Target, an MPN domain-containing protein from Ereboglobus luteus: MRPFCAGAEVEKFWVLCLNRKNRLLKLVELSSGTATQALAGTREIFREALREGAVGIICAHNHPSGDPMPSAQDIQTTRRIREGAKVVGIDLIDHVIVGEAANDPAGAGWYSFKMAGLL

Starting binder, an antibody Fv: VH: QVQLVQSGAEVKKPGSSVKVSCKASGGNFRRHTISWVRQAPGQGLEWMGGILPIGGLANYAQKFQGRVTITADESTSTAYMELSSLRSEDTAVYYCARLEWLKKRGTGRHGVGLYIWGQGTTVTVSS VL: QSALTQPASVSASPGQSITISCTGTSSNIGGGNPVSWYQQHPGKAPKLLIFDDSYRASGVSHRFSGSKSGNTASLTISGLQAEDEADYYCASNDKGGRWVFGTGTKVTVL

The predicted pose of the binder on its target:
Amino acid sequence: MRPFCAGAEVEKFWVLCLNRKNRLLKLVELSSGTATQALAGTREIFREALREGAVGIICAHNHPSGDPMPSAQDIQTTRRIREGAKVVGIDLIDHVIVGEAANDPAGAGWYSFKMAGLL
Amino acid sequence: QVQLVQSGAEVKKPGSSVKVSCKASGGNFRRHTISWVRQAPGQGLEWMGGILPIGGLANYAQKFQGRVTITADESTSTAYMELSSLRSEDTAVYYCARLEWLKKRGTGRHGVGLYIWGQGTTVTVSS
Amino acid sequence: QSALTQPASVSASPGQSITISCTGTSSNIGGGNPVSWYQQHPGKAPKLLIFDDSYRASGVSHRFSGSKSGNTASLTISGLQAEDEADYYCASNDKGGRWVFGTGTKVTVL
């Protein structure tokens, strides 16, 4: 579980910008308007990652419902980020959705696109 | 419980395509990734790709990029793998498998694994 | 995407212990990605034994154990029995979120 997601009542989206040794360069929280428009959010993600000299990113967001299953919108957002990462030469290391074990039918409370083989 | 039943054996000519089906019974089809893994005679397991039926997000092994298409039909709870431009080296058994979030005994946490496997579909490519 | 490296074969007598190595790179096992292990008897589909490096799947004998250090994961079979004669594969996640299997190890019980 990523502690920066704890206690959120609304959907929040974060990007961890990493160097070659996977050390955190910057944690970016996307603006609300950017998070709801996948193209604009993709632009903000890569602007910040390039500004920091990142070679990799981890994307994370929460579902206030507690169910960490990707929505159709999450799928589209992940596709756009994946394609943008390829173009700019930045590794998309993972996209993680954080929920709550009690509200996840699988009982896990999280979903990783990397572990699912879908990144 | 959950079972994956695959379509029957196929004999194909080089240059053609094959489409193998994988029908899930039980469980919530749309919430679980279906992966495709093949095994040539006397050889090891080779991951080809997978799909999450929600939104149809698929990913492919680099080796098969451009030749494989993986799809899912929620209305029939069936995943499909189509491999085009077949060659003799594509002769193999093709498996579908469902990825599971599995409880780690004694920890309250979960990990992932390919827990539920189909019976396999033999595809033979010959002149 | 390169397969994870396993020895081609390992053999031992009943009651002995064997260890199967699975070596990857910094992009997969060495990057902290979880390792799972699969058993396959001739003509059958693979069966999950170990997930997340060291946890046994439901119904798997305590004779199977897994570990991981650096770029290498290991599967240990203790108290080797005739039914353990099979092929064994490791798997992990690699770049692009892709899965990758090991080359496979044939275990022979002498």

The site on the target spanned a loop around Asp67 and Met69, a helix bearing Ile75, Arg79 and Arg82, and the stretch from Asp104 to the C-terminal Leu119. Residues are numbered sequentially along each chain, not by an antibody scheme. All structures and changes in binding described here were computed, and none was measured.

## Trial 1: light-chain N93L

Light-chain Asn93, in CDR-L3, lay against target Lys114 and hydrogen-bonded to its backbone. With N93L in place, the target was predicted to be engaged better than by the starting design, and the replacement was kept.

Leu93 packed against target Met115, a nonpolar partner that probably suited it. Light-chain Trp99 lost its hydrogen bond to the Met115 backbone, while heavy-chain Thr33 and Ala58 gained bonds to target Ala116 and Arg82, respectively.

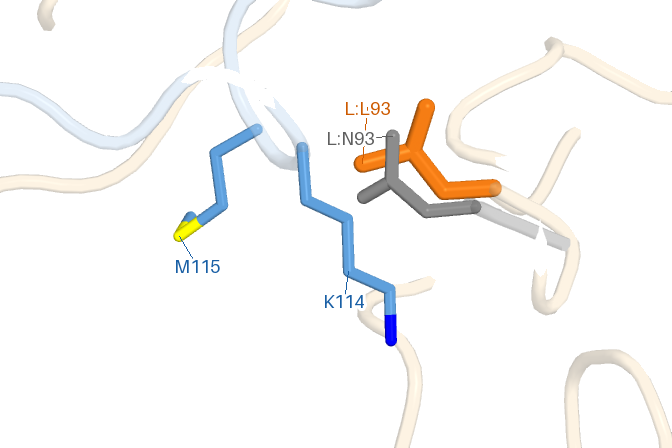
Light-chain N93L beside target Lys114 and Met115, with the old side chain gray, the new one orange and the target blue. In every panel, a dashed line is a polar contact in that particular model; a bond that most other predictions lack is treated as absent in the text.

## Trial 2: heavy-chain H110G + light-chain N33R + D94A

Heavy-chain His110 hydrogen-bonded to the backbone of target Ala106 and rested on Gly107 and Ala108. Light-chain Asn33 hydrogen-bonded to target Lys114, which light-chain Asp94 only grazed. This combination worsened predicted binding sharply and was dropped.

No reliable pose emerged. Losing the histidine ring or putting arginine near a lysine could have hurt, but the effects could not be separated.

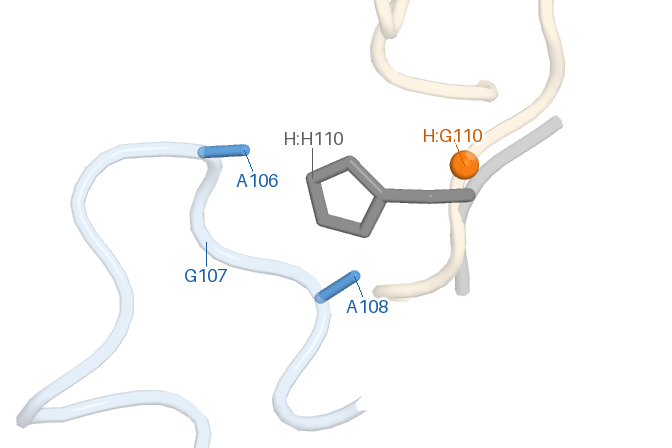
Heavy-chain H110G with target Ala106, Gly107 and Ala108.

## Trial 3: heavy-chain I54Q + light-chain D94G

Heavy-chain Ile54, in CDR-H2, packed against target Met69, and light-chain Asp94 made only marginal contact with target Lys114. Due to these replacements, the modelled interaction was reinforced, and both were carried forward.

Gln54 still lay on Met69, and Gly94 remained peripheral. Light-chain Gly97 gained a backbone-to-backbone hydrogen bond with target Leu119. Glycine may have let CDR-L3 settle differently, though neither replacement was tested alone.

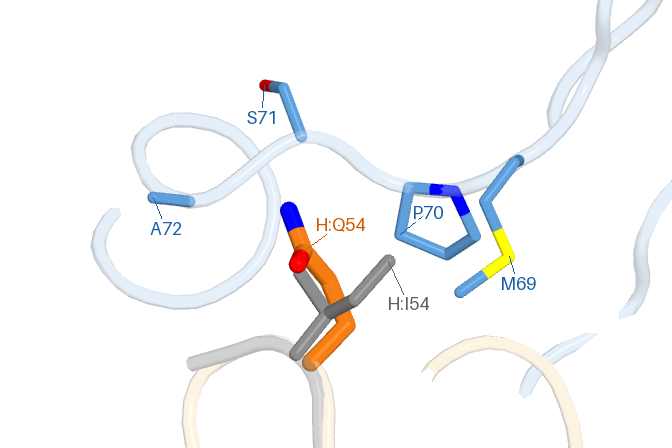
Heavy-chain I54Q with target Met69, Pro70, Ser71 and Ala72.

## Trial 4: heavy-chain H110Y

Heavy-chain His110, in CDR-H3, met the target loop from Ala106 to Ala108. With tyrosine there, predicted binding matched that of the best design so far, which was retained.

Tyr110 lost the hydrogen bond to Ala106 but still covered Gly107 and Ala108, and light-chain Lys95 gained a salt bridge to target Asp91. Either ring seemed able to lie on these small residues.

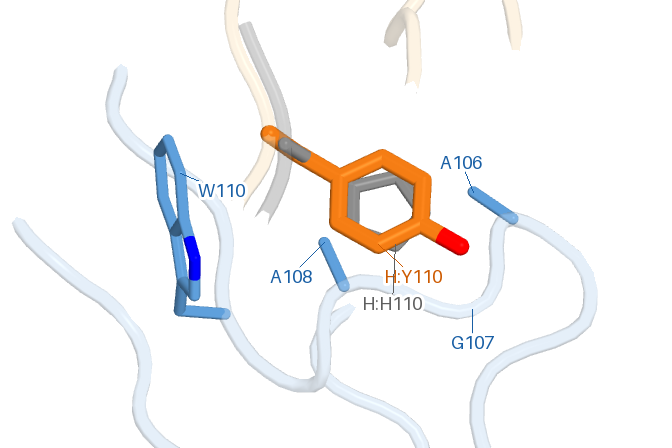
Heavy-chain H110Y with target Ala106, Gly107, Ala108 and Trp110.

## Trial 5: heavy-chain G55A

Heavy-chain Gly55, in CDR-H2, hydrogen-bonded through its backbone to target Arg79. Adding a methyl group here made predicted binding far worse, and glycine stayed.

The variant could not be placed on the target with confidence. Glycine can adopt backbone angles that strain other residues, so alanine may have distorted the turn or crowded the target helix.

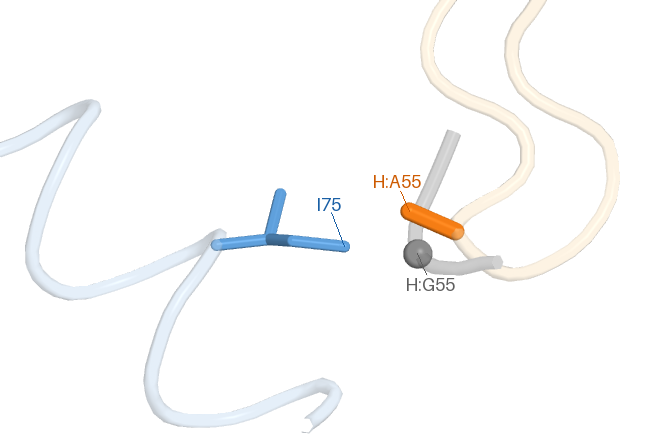
Heavy-chain G55A with target Ile75.

## Trial 6: heavy-chain V112F

Heavy-chain Val112, in CDR-H3, sat against target Met115. Due to V112F, the computed interaction was undermined, so valine was kept.

Phe112 reached both Met115 and target Trp110, but heavy-chain Trp101 lost its contact with Met115 and picked up target Ala106. The larger ring apparently displaced a useful neighbour.

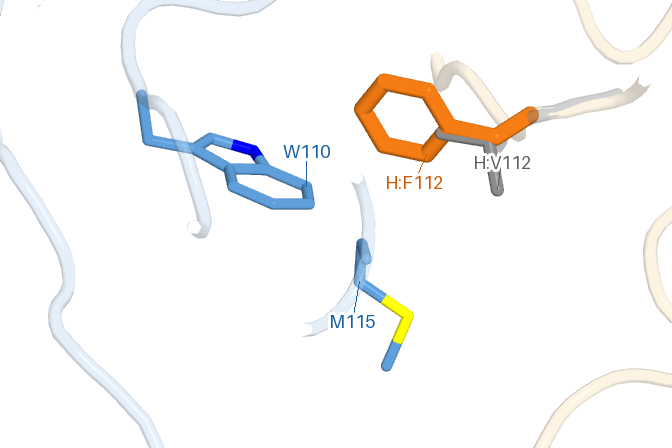
Heavy-chain V112F with target Trp110 and Met115.

## Trial 7: heavy-chain R31E + W101K

Heavy-chain Arg31, in CDR-H1, formed salt bridges with target Asp67 and Asp104 and packed against Met69 and Pro105. Heavy-chain Trp101 lay on target Trp110, Tyr111 and Met115. With both replaced, the target was predicted to be engaged far less well, and the pair was discarded.

There was no dependable pose to inspect. Glutamate would face two like charges, and lysine would swap a broad aromatic surface for a charged tip. Either might have been enough.

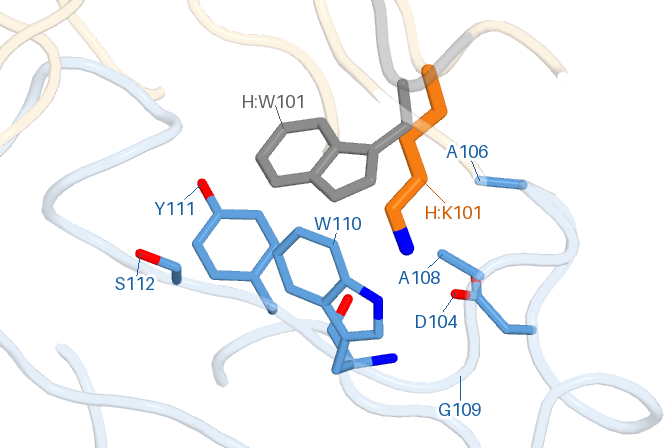
Heavy-chain W101K laid onto the earlier design's pose, with target Asp104, Ala106 and Ala108 through Ser112.

## Trial 8: heavy-chain G55A + L99A

Heavy-chain Gly55 bonded to target Arg79, while heavy-chain Leu99, in CDR-H3, touched target Ala116. This pair lowered predicted binding steeply and was not kept.

The pose was again uncertain. Since G55A had done the same alone, the trial said little about shortening Leu99.

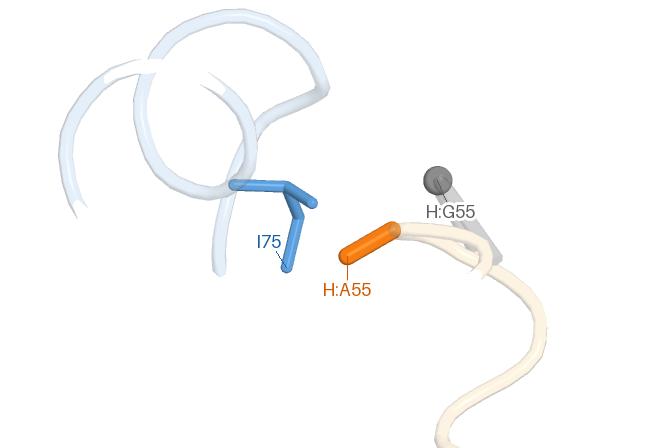
Heavy-chain G55A laid onto the earlier design's pose, with target Ile75.

## Trial 9: heavy-chain G56A + L57K + light-chain G94A

The backbone of heavy-chain Gly56 hydrogen-bonded to target Arg79, and heavy-chain Leu57 nestled among target Ile75, Arg79, Phe113 and Leu118. Light-chain Gly94 just brushed target Lys114. Together, the replacements badly undermined the modelled interaction and were dropped.

No trustworthy pose was found. A lysine in a largely hydrophobic patch beside an arginine was a plausible cause, although the alanines could have contributed.

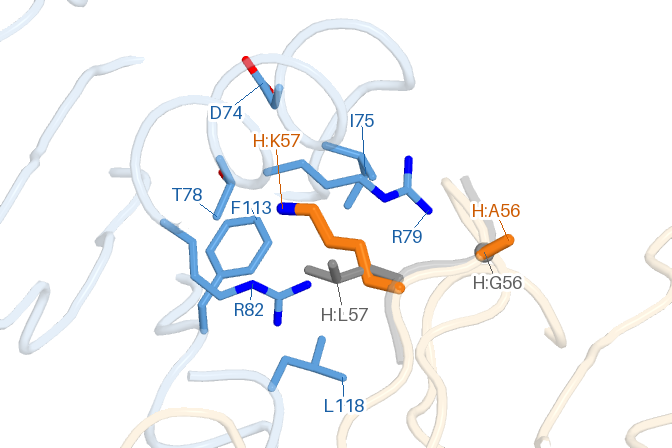
Heavy-chain G56A + L57K laid onto the earlier design's pose, with target Asp74, Ile75, Thr78, Arg79, Arg82, Phe113 and Leu118.

## Trial 10: heavy-chain L99I

Heavy-chain Leu99 packed against target Ala116. With L99I in place, the target was predicted to be engaged about as well as by the best design so far, and leucine stayed.

Ile99 made the same contact, suggesting that either branching pattern could cover the small alanine.

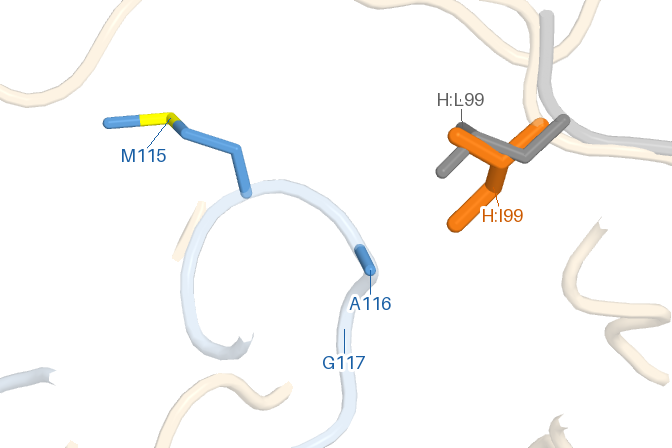
Heavy-chain L99I with target Met115, Ala116 and Gly117.

## Trial 11: heavy-chain R31H + Q54V

Heavy-chain Arg31 paired with target Asp67 and Asp104, and both it and heavy-chain Gln54 touched target Met69. This combination greatly worsened predicted binding and was set aside.

The variant had no well-defined pose. Histidine is shorter than arginine and mostly uncharged, so it probably could not bridge the aspartates, but valine's share was unknown.

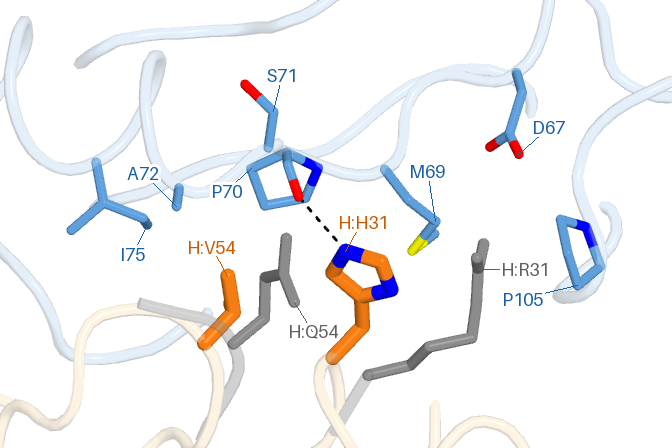
Heavy-chain R31H + Q54V with target Asp67, Met69 through Ala72, Ile75 and Pro105.

## Trial 12: heavy-chain Q54R + A58T + light-chain G94D

Heavy-chain Gln54 lay on target Met69. Heavy-chain Ala58 by now only skimmed target Arg82, as light-chain Gly94 did target Lys114. The three replacements left the computed interaction essentially undisturbed, and none was adopted here.

Arg54 kept the Met69 contact, Asp94 remained marginal, and the Thr58 backbone bonded to Arg82. The hydrogen bonds from heavy-chain Gly56 to target Arg79 and from light-chain Gly97 to target Leu119 disappeared. Gains and losses may have cancelled.

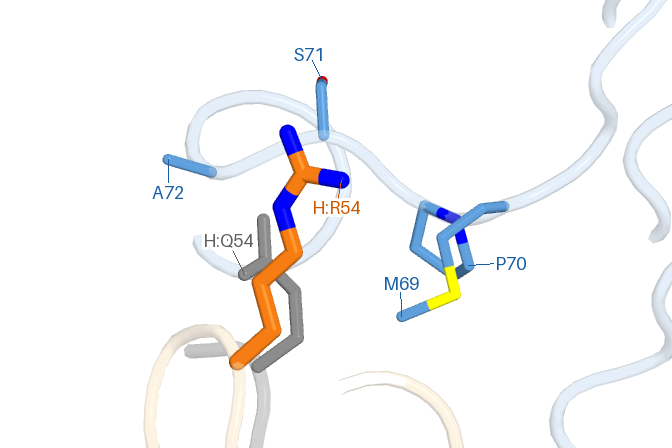
Heavy-chain Q54R with target Met69, Pro70, Ser71 and Ala72.

## Trial 13: light-chain G94Q

Light-chain Gly94 sat at the edge of the interface near target Lys114. With glutamine there, predicted binding fell far below that of the best design so far, so glycine stayed.

Gln94 found no steady partner. Light-chain Asn33 lost its bond to Lys114 and light-chain Pro34 left target Met115, although light-chain Lys95 paired with target Asp91. The light-chain loops may have shifted, but the contacts did not explain why aspartate had been tolerated here when glutamine was not.

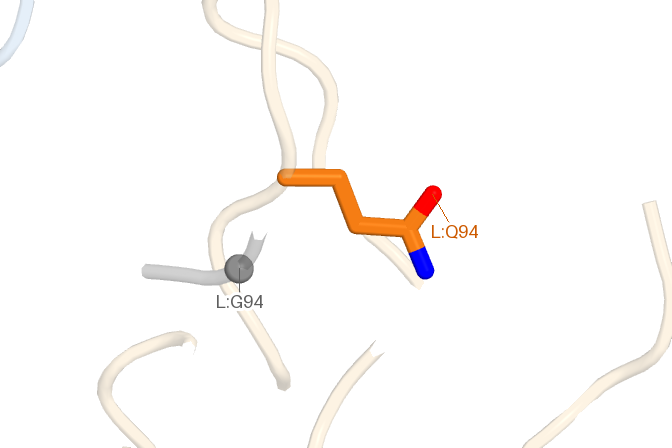
Light-chain G94Q, with no target residue close enough to be drawn.

## Trial 14: heavy-chain G56L

Heavy-chain Gly56 hydrogen-bonded to target Arg79 through its backbone. G56L left predicted binding about where it was and was not carried forward.

Leu56 kept that bond. Unlike its neighbour at 55, this position seemed to have room for a side chain, making G56A a less likely culprit in trial 9.

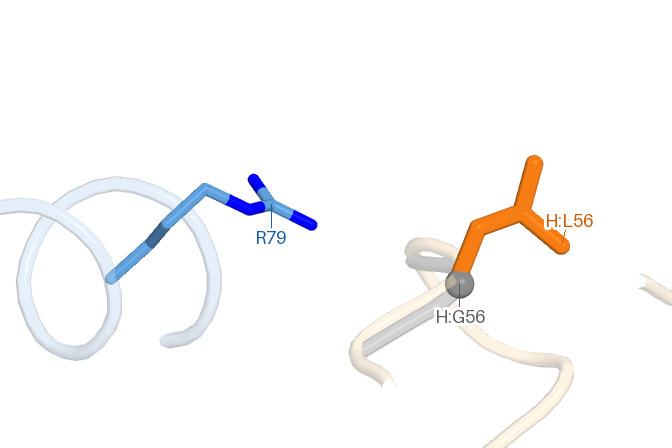
Heavy-chain G56L with target Arg79.

## Trial 15: heavy-chain A58T + G108N + light-chain N33D

Heavy-chain Ala58 grazed target Arg82, heavy-chain Gly108 had no lasting target contact, and light-chain Asn33 hydrogen-bonded to target Lys114. Due to this combination, the modelled interaction was reinforced, and all three replacements were kept.

The Thr58 backbone bonded to Arg82, Asn108 found no steady partner, and Asp33 only brushed Lys114. Heavy-chain Trp101 gained contact with target Ala106 and light-chain Lys95 formed a salt bridge with target Asp91, while light-chain Pro34 left target Met115. The Arg82 bond and the salt bridge had each appeared before without an overall gain, so no single change could be credited.

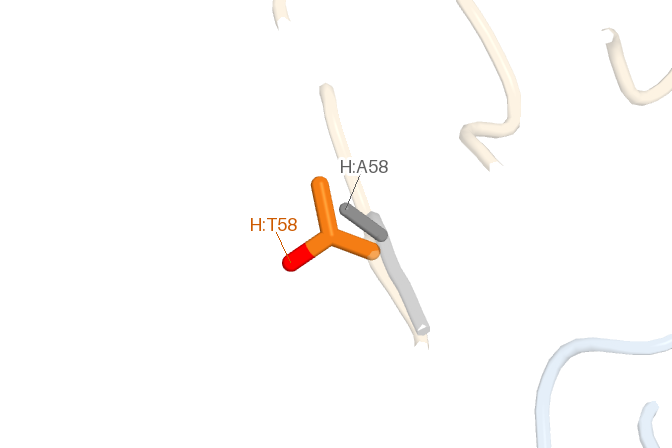
Heavy-chain A58T, with no target residue close enough to be drawn.

## Trial 16: heavy-chain T58D

Heavy-chain Thr58 made a backbone hydrogen bond to target Arg82. With T58D in place, the target was predicted to be engaged about equally well, and threonine was retained.

Asp58 preserved the bond and added a salt bridge to target Arg79. The cost of stripping water from the charges may have offset their attraction.

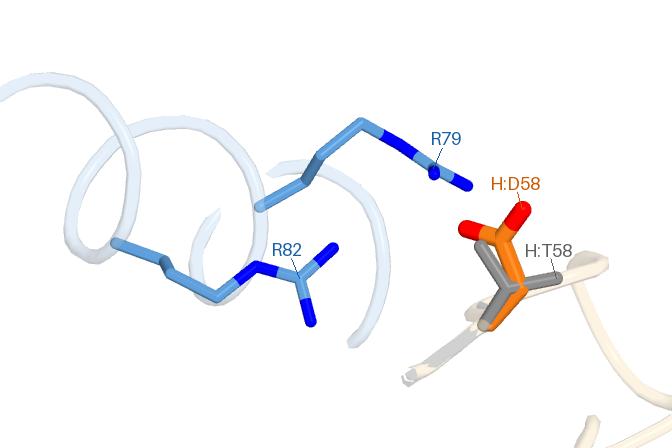
Heavy-chain T58D with target Arg79 and Arg82.

## Trial 17: light-chain L93D

Light-chain Leu93 packed against target Met115. L93D worsened predicted binding, and leucine stayed.

Asp93 lay against target Lys114 instead, without forming a salt bridge. Both polar residues seen here, asparagine and aspartate, fared worse than leucine, pointing to the value of hydrophobic contact with Met115.

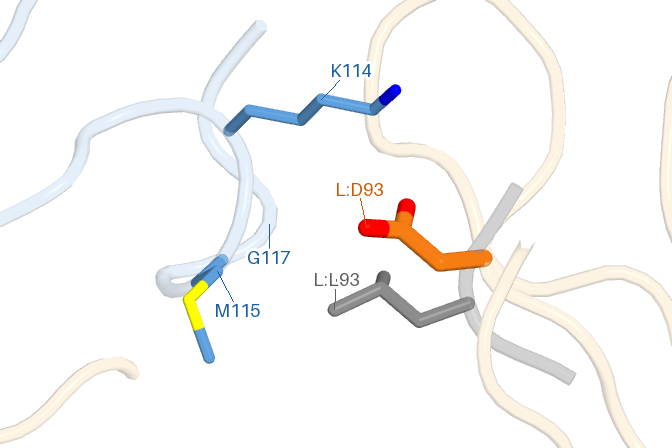
Light-chain L93D with target Lys114, Met115 and Gly117.

## What the predictions favored

The best design overall came from trial 15 and carried heavy-chain I54Q + A58T + G108N and light-chain N33D + N93L + D94G. Its interface was modelled with confidence, and its predicted binding was far better than at the start.

Final sequence: VH: QVQLVQSGAEVKKPGSSVKVSCKASGGNFRRHTISWVRQAPGQGLEWMGGILPQGGLTNYAQKFQGRVTITADESTSTAYMELSSLRSEDTAVYYCARLEWLKKRGTNRHGVGLYIWGQGTTVTVSS VL: QSALTQPASVSASPGQSITISCTGTSSNIGGGDPVSWYQQHPGKAPKLLIFDDSYRASGVSHRFSGSKSGNTASLTISGLQAEDEADYYCASLGKGGRWVFGTGTKVTVL

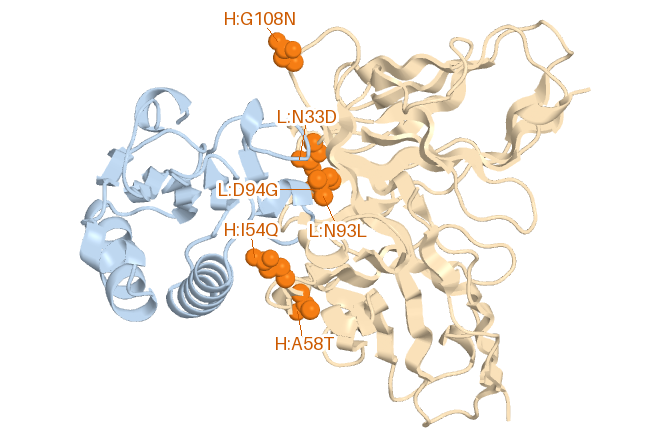
The final complex, with the target pale blue, the binder pale orange and the side chains that differ from the start as orange spheres.

The predictions favored fitted nonpolar contacts around target Met115 and Ala116: leucine at light-chain 93, valine rather than phenylalanine at heavy-chain 112, and leucine or isoleucine at heavy-chain 99. Against the target loop at Gly107 and Ala108, histidine or tyrosine served at heavy-chain 110.

They also favored keeping heavy-chain Arg31 against target Asp67 and Asp104, heavy-chain Trp101 on target Trp110 and Tyr111, and heavy-chain Leu57 among target Ile75, Phe113 and Leu118, though these three were only ever replaced in combinations. Target Arg79 and Arg82 were held by the CDR-H2 backbone, where glycine was preferred at heavy-chain 55, while 56 and 58 were more permissive.

The replacements to avoid on these predictions were alanine at heavy-chain 55, a bulky ring at heavy-chain 112, aspartate at light-chain 93 and glutamine at light-chain 94. An added salt bridge was not by itself enough to improve predicted binding.